A tyrosine at the start of a helix marked this site on phosphoribosyl-ATP pyrophosphatase from Bacillota, with a short loop on one side and helices rich in acidic residues on the other. The binder was a nanobody, numbered here sequentially along its chain rather than by an antibody scheme. All structures and binding outcomes came from computational prediction, and none was measured.

Target sequence: MLETLYQEALKRKKEPKEGSYTSYLYDKGLDKILKKVGEEATEVVIAAKNADKNEMANETADLLYHLAVALVETGVSLEEVETVLQARQGKQSRIHDRPEIDHY

Starting nanobody: EVQLVESGGGLVQPGGSLRLSCAASGFTISNYYMAWYRQAPGKGRELVAGIYSGGGIDYADSVKGRFTISRDNAKNTLYLQMNSLRPEDTAVYYCAAGYTHPRVKLRDISYWGQGTLVTVSS

Backbone model:
């Protein structure tokens, strides 16, 4: 899923297309892309506080989409992000294997 | 220069019909999400109907079965056929263009026309 968004964003950067929103974002540049990331993150917060499951899913999808565009624009690969997450998970697993899971 | 110029608004009796036109210049409408929005006095703008670049169409529930959005790509013109008009359809109607995206929100619309007034009154 996120890999698909990333590859689509990368393709559009290489092959601009009139009327494409992604091409418009690249044309406007990083500041516009990052503004959209912040806006969609805010919409996720609003949807969650309103307990609106459909809107929560839609706004989360919009946020992930804009994050993928931001990664492409800044030259950060999805593999680099995954490597960071994997490293943190390894450290967390060693530290928190037992004590934070409570059974009653 | 990108321009959207609406026409066809006016005064009509309840149950009547109007056809709105939006002439676009400076871009190719078939590459964009094209829509009609409306704004009644004291209210925000709301989507009436939209047509995606691929031809998919959305209608607001309040106009389904009464309004028909269409486009003529050769004339670069968007249309709204409004039938069975009601007093609550009274508003300024705006032609709008947005970039192609799975979800186009009001804040994502890139171009707006000047609006054309539709008044539905006895």
């Amino acid at each position: 899923m996120l890999e698909t968004l990333y590859q689509e964003a990368l393709k559009r950067k290489k092959e601009p297309k009139e009327g494409s929103y992604t091409s418009y974002l690249y044309d406007k540049g990083l500041d516009k892309i990052l503004k959209k990331v912040g806006e969609e993150a805010t919409e996720v917060v609003i949807a969650a506080k309103n307990a609106d499951k459909n809107e929560m899913a839609n706004e989360t999808a919009d946020l992930l989409y804009h994050l993928a565009v931001a990664l492409v624009e800044t030259g950060v690969s999805l593999e680099e992000v995954e490597t960071v997450l994997q490293a943190r998970q390894g450290k967390q697993s060693r530290i928190h294997d037992r004590p934070e899971i409570d059974h009653y | 220069e990108v321009q959207l110029v609406e026409s066809g608004g006016g005064l009509v009796q309840p149950g009547g019909s109007l056809r709105l036109s939006c002439a676009a210049s400076g871009f190719t409408i078939s590459n964009y999400y094209m829509a009609w929005y409306r704004q009644a006095p004291g209210k925000g703008r709301e989507l009436v109907a939209g047509i995606y670049s691929g031809g998919g169409i959305d209608y607001a529930d309040s106009v389904k079965g009464r309004f028909t959005i269409s486009r003529d790509n050769a004339k670069n013109t968007l249309y709204l056929q409004m039938n069975s008009l009601r007093p609550e359809d009274t508003a300024v109607y705006y032609c709008a263009a947005g970039y192609t995206h799975p979800r186009v929100k009001l804040r994502d619309i890139s171009y707006w026309g000047q609006g054309t007034l539709v008044t539905v009154s006895s």

At the outset, the nanobody's CDR1 met the target loop at Glu18 and Gly19. Its CDR3 ran past that tyrosine, Tyr21, and reached the target's Tyr65, Lys36, Glu40 and Glu59.

The first step combined F27K and T100N. In CDR1, Phe27 only grazed target Glu18, while Thr100 in CDR3 paired its backbone with target Gly19 and Tyr21 and also hydrogen-bonded to the Gly19 backbone through its side chain. The pair was predicted to be favorable for binding, and the variant became the current lead. Lys27 remained marginal, and Asn100 kept only the backbone pairing, so the contacts did not explain the gain.

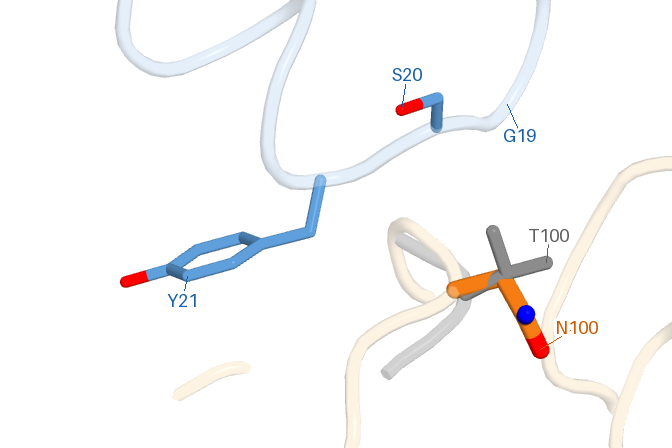
T100N beside target Gly19, Ser20 and Tyr21, with the old side chain in gray, the new one in orange and target residues in blue. Throughout, dashed lines are the polar contacts of just the one model drawn; the description keeps to bonds found in a majority of the models.

Next came P102Y, at a CDR3 proline with no consistent partner. The edited binder was predicted to bind more strongly, and the edit was kept. Tyr102 lay against target Tyr65 and hydrogen-bonded to the backbone of Ala61. The larger side chain probably helped by reaching a helical surface that proline had left unused.

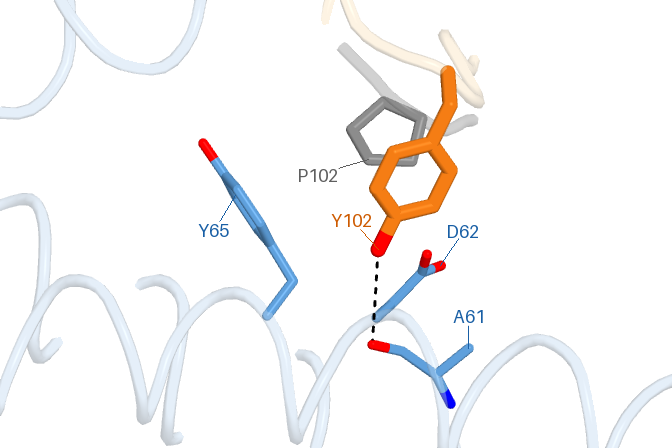
P102Y with target Ala61, Asp62 and Tyr65.

H101L and Y102L then replaced neighboring rings. His101 had rested on target Tyr21 and Tyr65, beside the newly added Tyr102. Modelled engagement waned sharply, and both edits were dropped. The variant could not be placed reliably on the target. Branched leucines may have fitted the target's tyrosines less well than flat rings, though either edit could have been responsible.

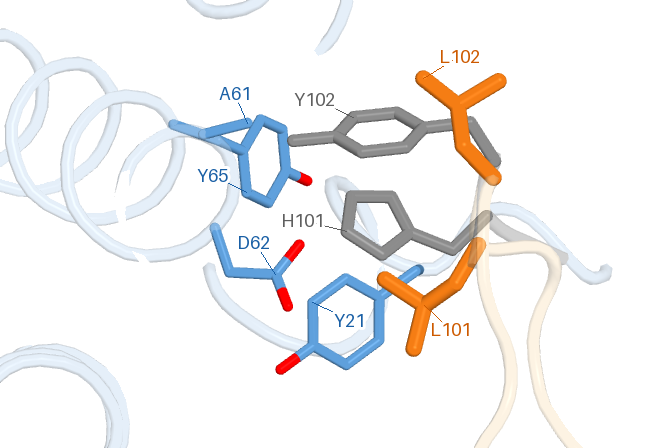
H101L and Y102L with target Tyr21, Ala61, Asp62 and Tyr65.

The fourth step paired Y32R in CDR1 with Y99I in CDR3. Tyr32 had covered target Glu18 and Gly19, and Tyr99 had stretched across Gly19, Ser20, Tyr21 and Tyr24. The combination was computed to be highly unfavorable and was set aside. No dependable binding geometry emerged, perhaps because this loop, with little side chain at its center, needed broad rings lying over it.

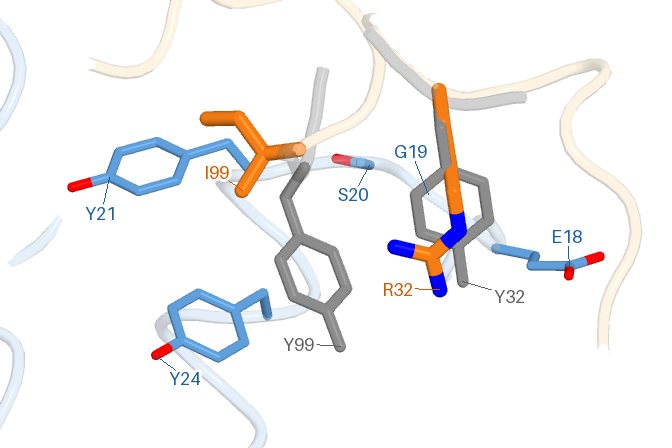
Y99I and Y32R, with the variant laid onto the earlier design's pose, near target Glu18, Gly19, Ser20, Tyr21 and Tyr24.

G54D and H101F followed. Gly54 in CDR2 had no regular contact, whereas His101 touched target Tyr21 and Tyr65. This binder was expected to bind more strongly and became the current lead. Asp54 stayed free of the target, but Phe101 met both tyrosines and also His66, while the binder's Tyr102 moved its hydrogen bond from target Ala61 to Glu8. A more hydrophobic ring in this aromatic cluster was a plausible cause, although the edits were never separated.

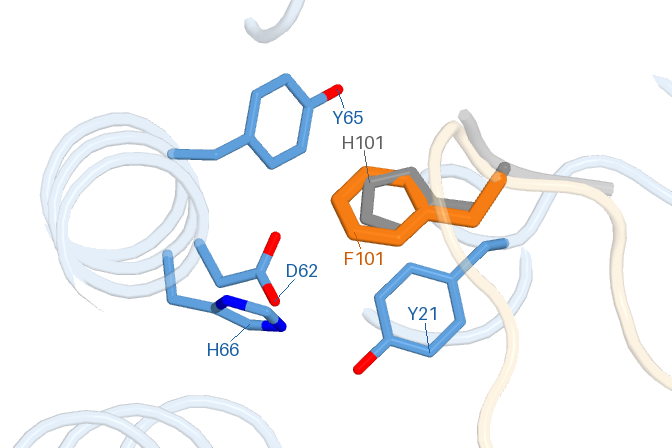
H101F among target Tyr21, Asp62, Tyr65 and His66.

The sixth step made Y102K and R107Y in CDR3. Tyr102 had contacted target Glu8 and Tyr65, and Arg107 had formed salt bridges with Glu39, Glu40 and Glu43, despite the target's positive Lys36 nearby. Predicted engagement fell steeply, so the current lead stood. There was no trustworthy pose to inspect, but removing a charge from the glutamates and a ring from Tyr65 could each have been costly.

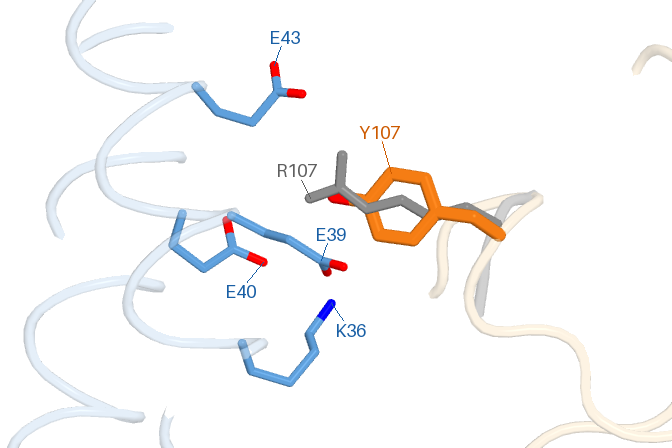
R107Y with target Lys36, Glu39, Glu40 and Glu43.

K27F restored the original residue where Lys27 just brushed target Glu18. The edit was predicted to be roughly neutral, and lysine was retained. Phe27 was equally peripheral. That indifference suggested that T100N had supplied the gain in the first step, although the surrounding design had since changed.

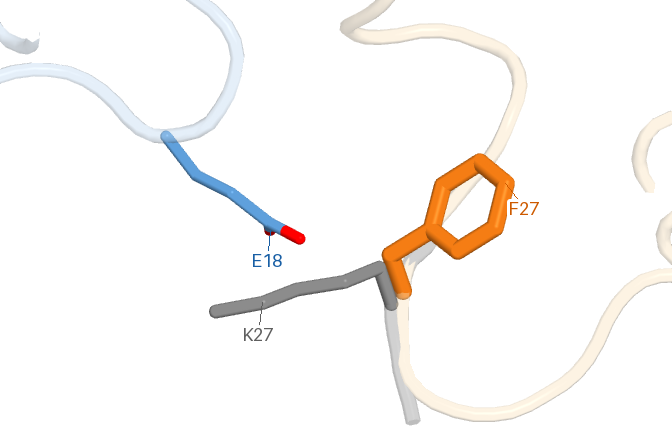
K27F beside target Glu18.

Y99I was then paired with R103S. Tyr99 had lain along target Gly19 to Tyr21 and against Tyr24. Arg103 in CDR3 by now leaned on target Asn58 and formed salt bridges with Glu55, Glu59 and Asp62. The variant was predicted to bind far less strongly and was discarded. As in the earlier step containing Ile99, no convincing pose was found. That cast suspicion on losing the ring, but losing the arginine's charge could also have mattered.

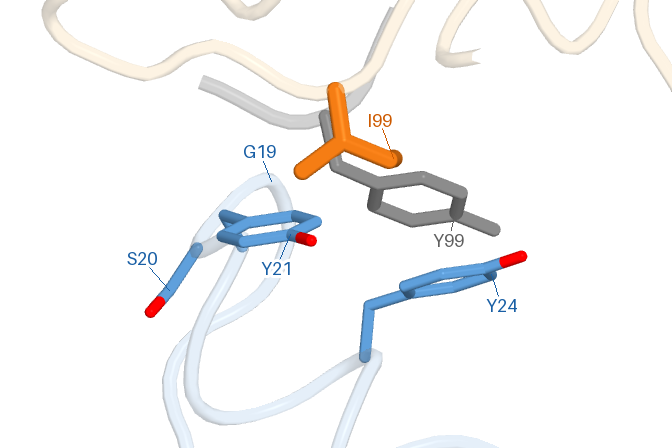
Y99I with target Gly19, Ser20, Tyr21 and Tyr24.

The ninth step introduced F101Y and R103K, changing the ring against target Tyr21, Tyr65 and His66 and the arginine facing Glu55, Glu59 and Asp62. Computed engagement weakened greatly, and neither edit was kept. Tyr101 held both tyrosines and hydrogen-bonded to target Asp62, but no longer met His66. Lys103 found no lasting partner, and the binder's Arg107 lost its bridge to Glu39. Positive charge alone seemed insufficient at 103, perhaps because lysine lacks the broad guanidinium group that lets arginine span neighboring carboxylates.

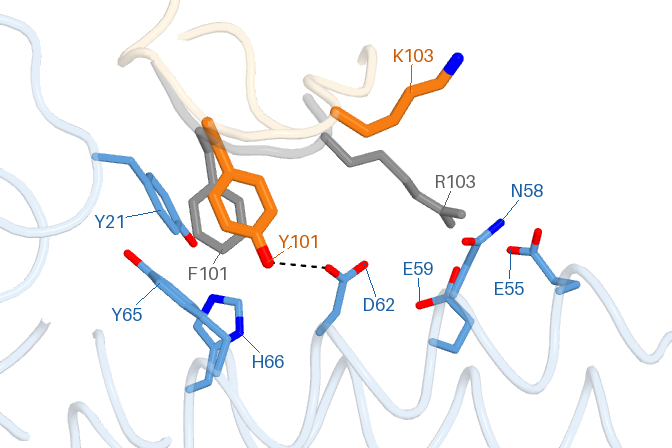
F101Y and R103K with target Tyr21, Glu55, Glu59, Asp62, Tyr65 and His66.

R103H and K105R came next. Both old residues had paired with target Glu59 and Asp62, with Arg103 also reaching Glu55 and Lys105 reaching Glu40. The edits were predicted to be strongly unfavorable and were not carried forward. His103 touched only Asp62, to which it hydrogen-bonded. Arg105 preserved the lysine's bridges but came near target Lys36, and the binder's Arg107 exchanged Glu39 for Glu59. A shorter, mostly neutral histidine and added repulsion at 105 were both plausible costs.

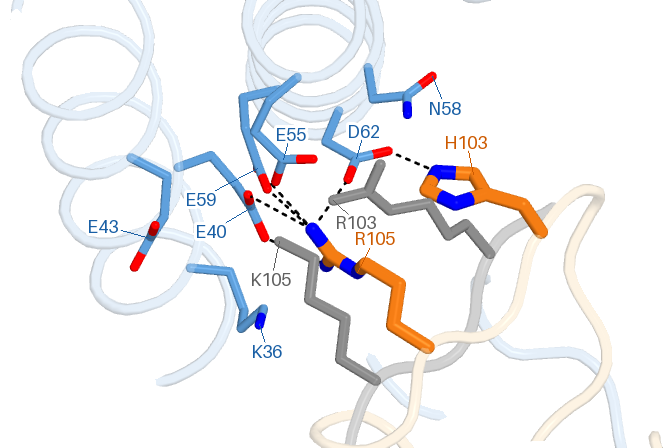
K105R and R103H with target Lys36, Glu40, Glu55, Glu59 and Asp62.

The eleventh step joined F101Y to Y102R. Phe101 had occupied the target's aromatic cluster, and Tyr102 had touched target Glu8 and Tyr65. The variant was expected to bind about as strongly, leaving the current lead in place. Tyr101 again hydrogen-bonded to target Asp62, while Arg102 formed a salt bridge with Asp62 and hydrogen bonds with Asn58. These contacts may have offset those given up. The tolerance of Tyr101 here also pointed toward R103K as the main liability in the ninth step.

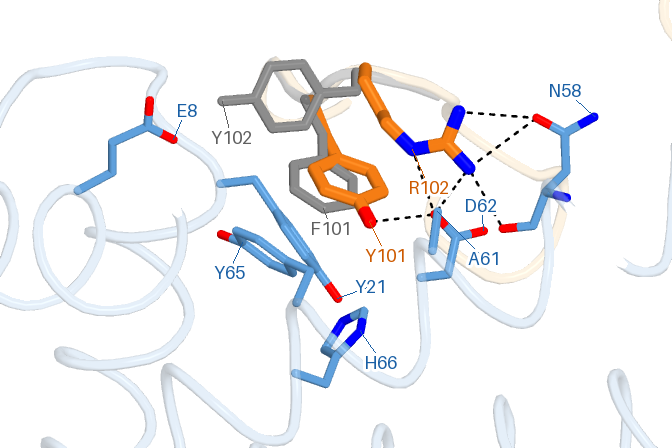
F101Y and Y102R with target Glu8, Tyr21, Asn58, Asp62 and Tyr65.

K27V and G56S were then made together. Lys27 had scarcely reached target Glu18, and Gly56 in CDR2 had no stable contact. Modelled engagement intensified, and this variant became the current lead. Val27 still only skimmed Glu18 and Ser56 gained no partner, so the contacts left the improvement unexplained.

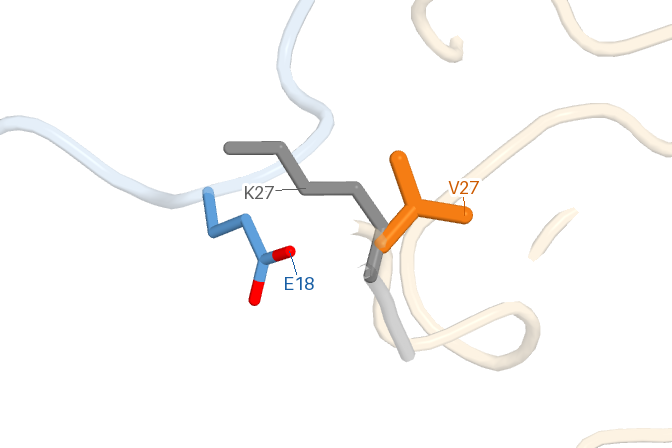
K27V beside target Glu18.

The thirteenth step combined Y99F, at the ring covering the target loop, with K105Y, at the lysine bridging target Glu40, Glu59 and Asp62. The pair was computed to be very unfavorable and was dropped. Phe99 preserved the packing, but Tyr105 offered only a hydrogen bond to Asp62. The binder's Tyr102 and Arg107 also lost their bonds to Glu8 and Glu43, respectively, although its Asn31 settled against Glu18. The missing charge seemed the likelier cause, without excluding a role for the Tyr99 hydroxyl.

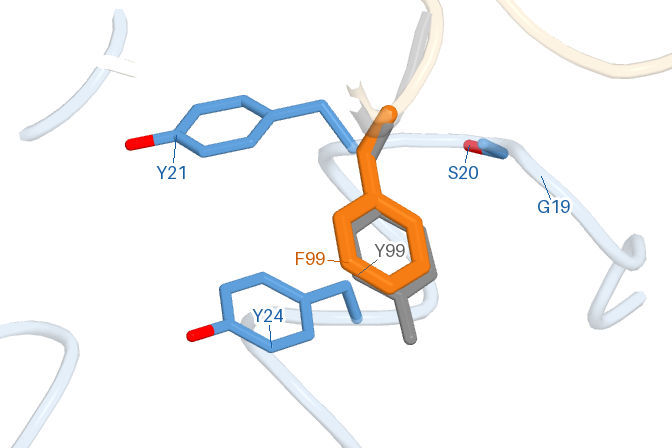
Y99F with target Gly19, Ser20, Tyr21 and Tyr24.

T28S and Y32G both fell in CDR1, where Thr28 had hydrogen-bonded to target Glu18 through backbone and side chain, and Tyr32 had covered Glu18 and Gly19. The variant was predicted to bind much less strongly and was set aside. Ser28 disengaged, Gly32 hardly reached Gly19, and the binder's Asn31 lost its hydrogen bond to Glu18. Removing the ring may have loosened this whole stretch of CDR1, though T28S could have contributed.

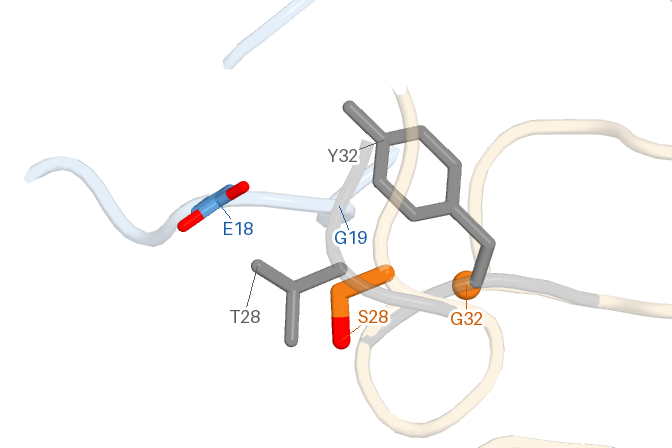
Y32G and T28S with target Glu18 and Gly19.

T28R alone then replaced the same threonine at target Glu18. Predicted engagement persisted essentially unchanged, and Thr28 stayed. Arg28 kept the backbone hydrogen bond but formed no salt bridge. The threonine hydroxyl therefore appeared dispensable, making Y32G the more probable source of the preceding loss.

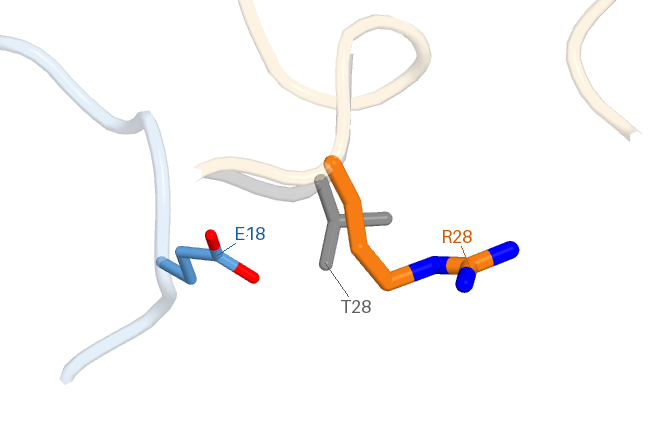
T28R beside target Glu18.

The sixteenth step made F101V and R103Y. In the current lead, Phe101 rested on target Tyr21 and Tyr65, and Arg103 bridged Glu55, Glu59 and Asp62. The edits were predicted to be markedly unfavorable and were discarded. The nanobody shifted, leaving Val101 on Tyr21 alone and Tyr103 against target Thr4, Leu5 and Glu8. Its Val104 now met Tyr65, but its Tyr102 lost the bond to Glu8 and its Lys105 lost Glu40 and Asp62. The ring and the charge had probably helped hold CDR3 in register.

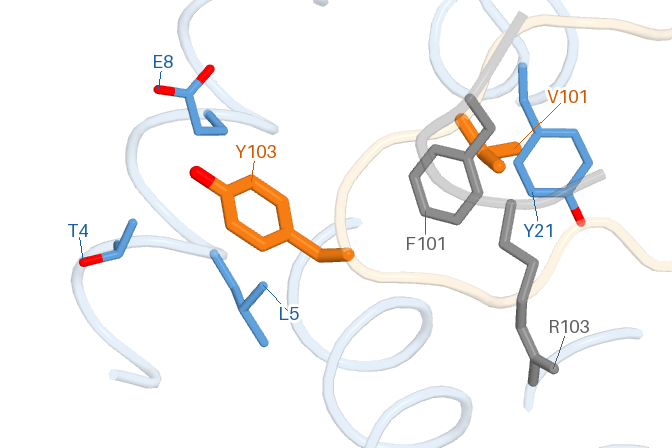
R103Y and F101V, with the old binder laid onto the new pose, near target Thr4, Leu5, Glu8 and Tyr21.

F101Y and R103S changed the same ring on the target's tyrosines and the same arginine on its acidic helix. This binder was expected to bind less strongly, and the current lead was retained. Tyr101 added its hydrogen bond to target Asp62, Ser103 had no persistent contact, and the binder's Lys105 traded Glu40 for Glu55. Since Tyr101 had been tolerated in a variant that kept Arg103, the lost salt bridges were again the likely cause.

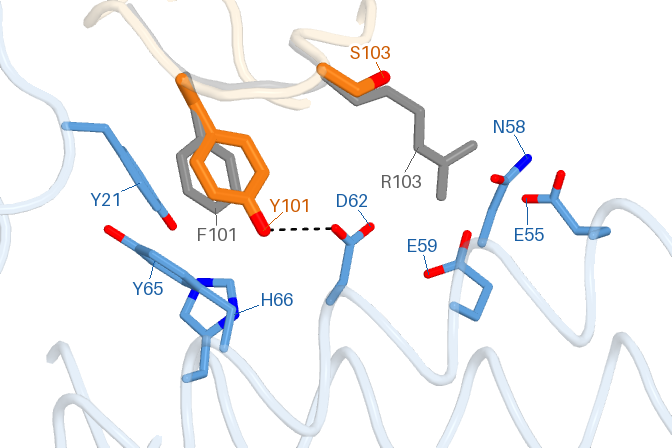
F101Y and R103S with target Tyr21, Glu55, Glu59, Asp62, Tyr65 and His66.

The best design overall came from the twelfth step and differed from the start by F27V, G54D, G56S, T100N, H101F and P102Y. It was predicted to bind far better than the starting nanobody, with moderate confidence in the modelled interface.

Final nanobody: EVQLVESGGGLVQPGGSLRLSCAASGVTISNYYMAWYRQAPGKGRELVAGIYSDGSIDYADSVKGRFTISRDNAKNTLYLQMNSLRPEDTAVYYCAAGYNFYRVKLRDISYWGQGTLVTVSS

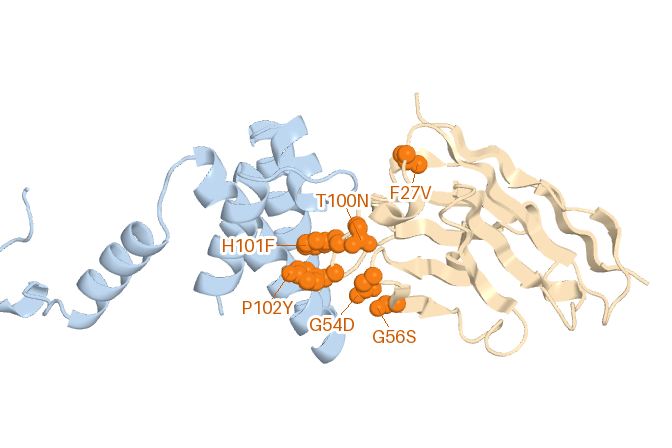
The whole final complex, with the target in pale blue, the binder in pale orange and side chains that differ from the start as orange spheres.

Taken together, the predictions favored a binder that laid rings over the target's loop and tyrosines and brought positive charge to its acidic helices. At the loop, that meant binder Tyr32 and Tyr99, hydrogen bonds from positions 28 and 31 to target Glu18, and Asn100 pairing backbones with target Gly19 and Tyr21. Against target Tyr21 and Tyr65, position 101 was best served by an aromatic ring such as phenylalanine. Position 102 favored tyrosine over proline, with arginine tolerated alongside Tyr101.

On the acidic side, the predictions favored binder Arg103 facing Glu55, Glu59 and Asp62, Lys105 facing Glu40, Glu59 and Asp62, and Arg107 facing Glu40 and Glu43, while the unedited Asp108 paired with target Lys36. Binder positions 27, 54 and 56 changed in improved designs but carried little or none of the interface. The predictions argued against non-aromatic residues at 32, 99 or 101, against removing the charge at 105 or 107, and most consistently against replacing Arg103, even with lysine, although each of these warnings rested on paired edits.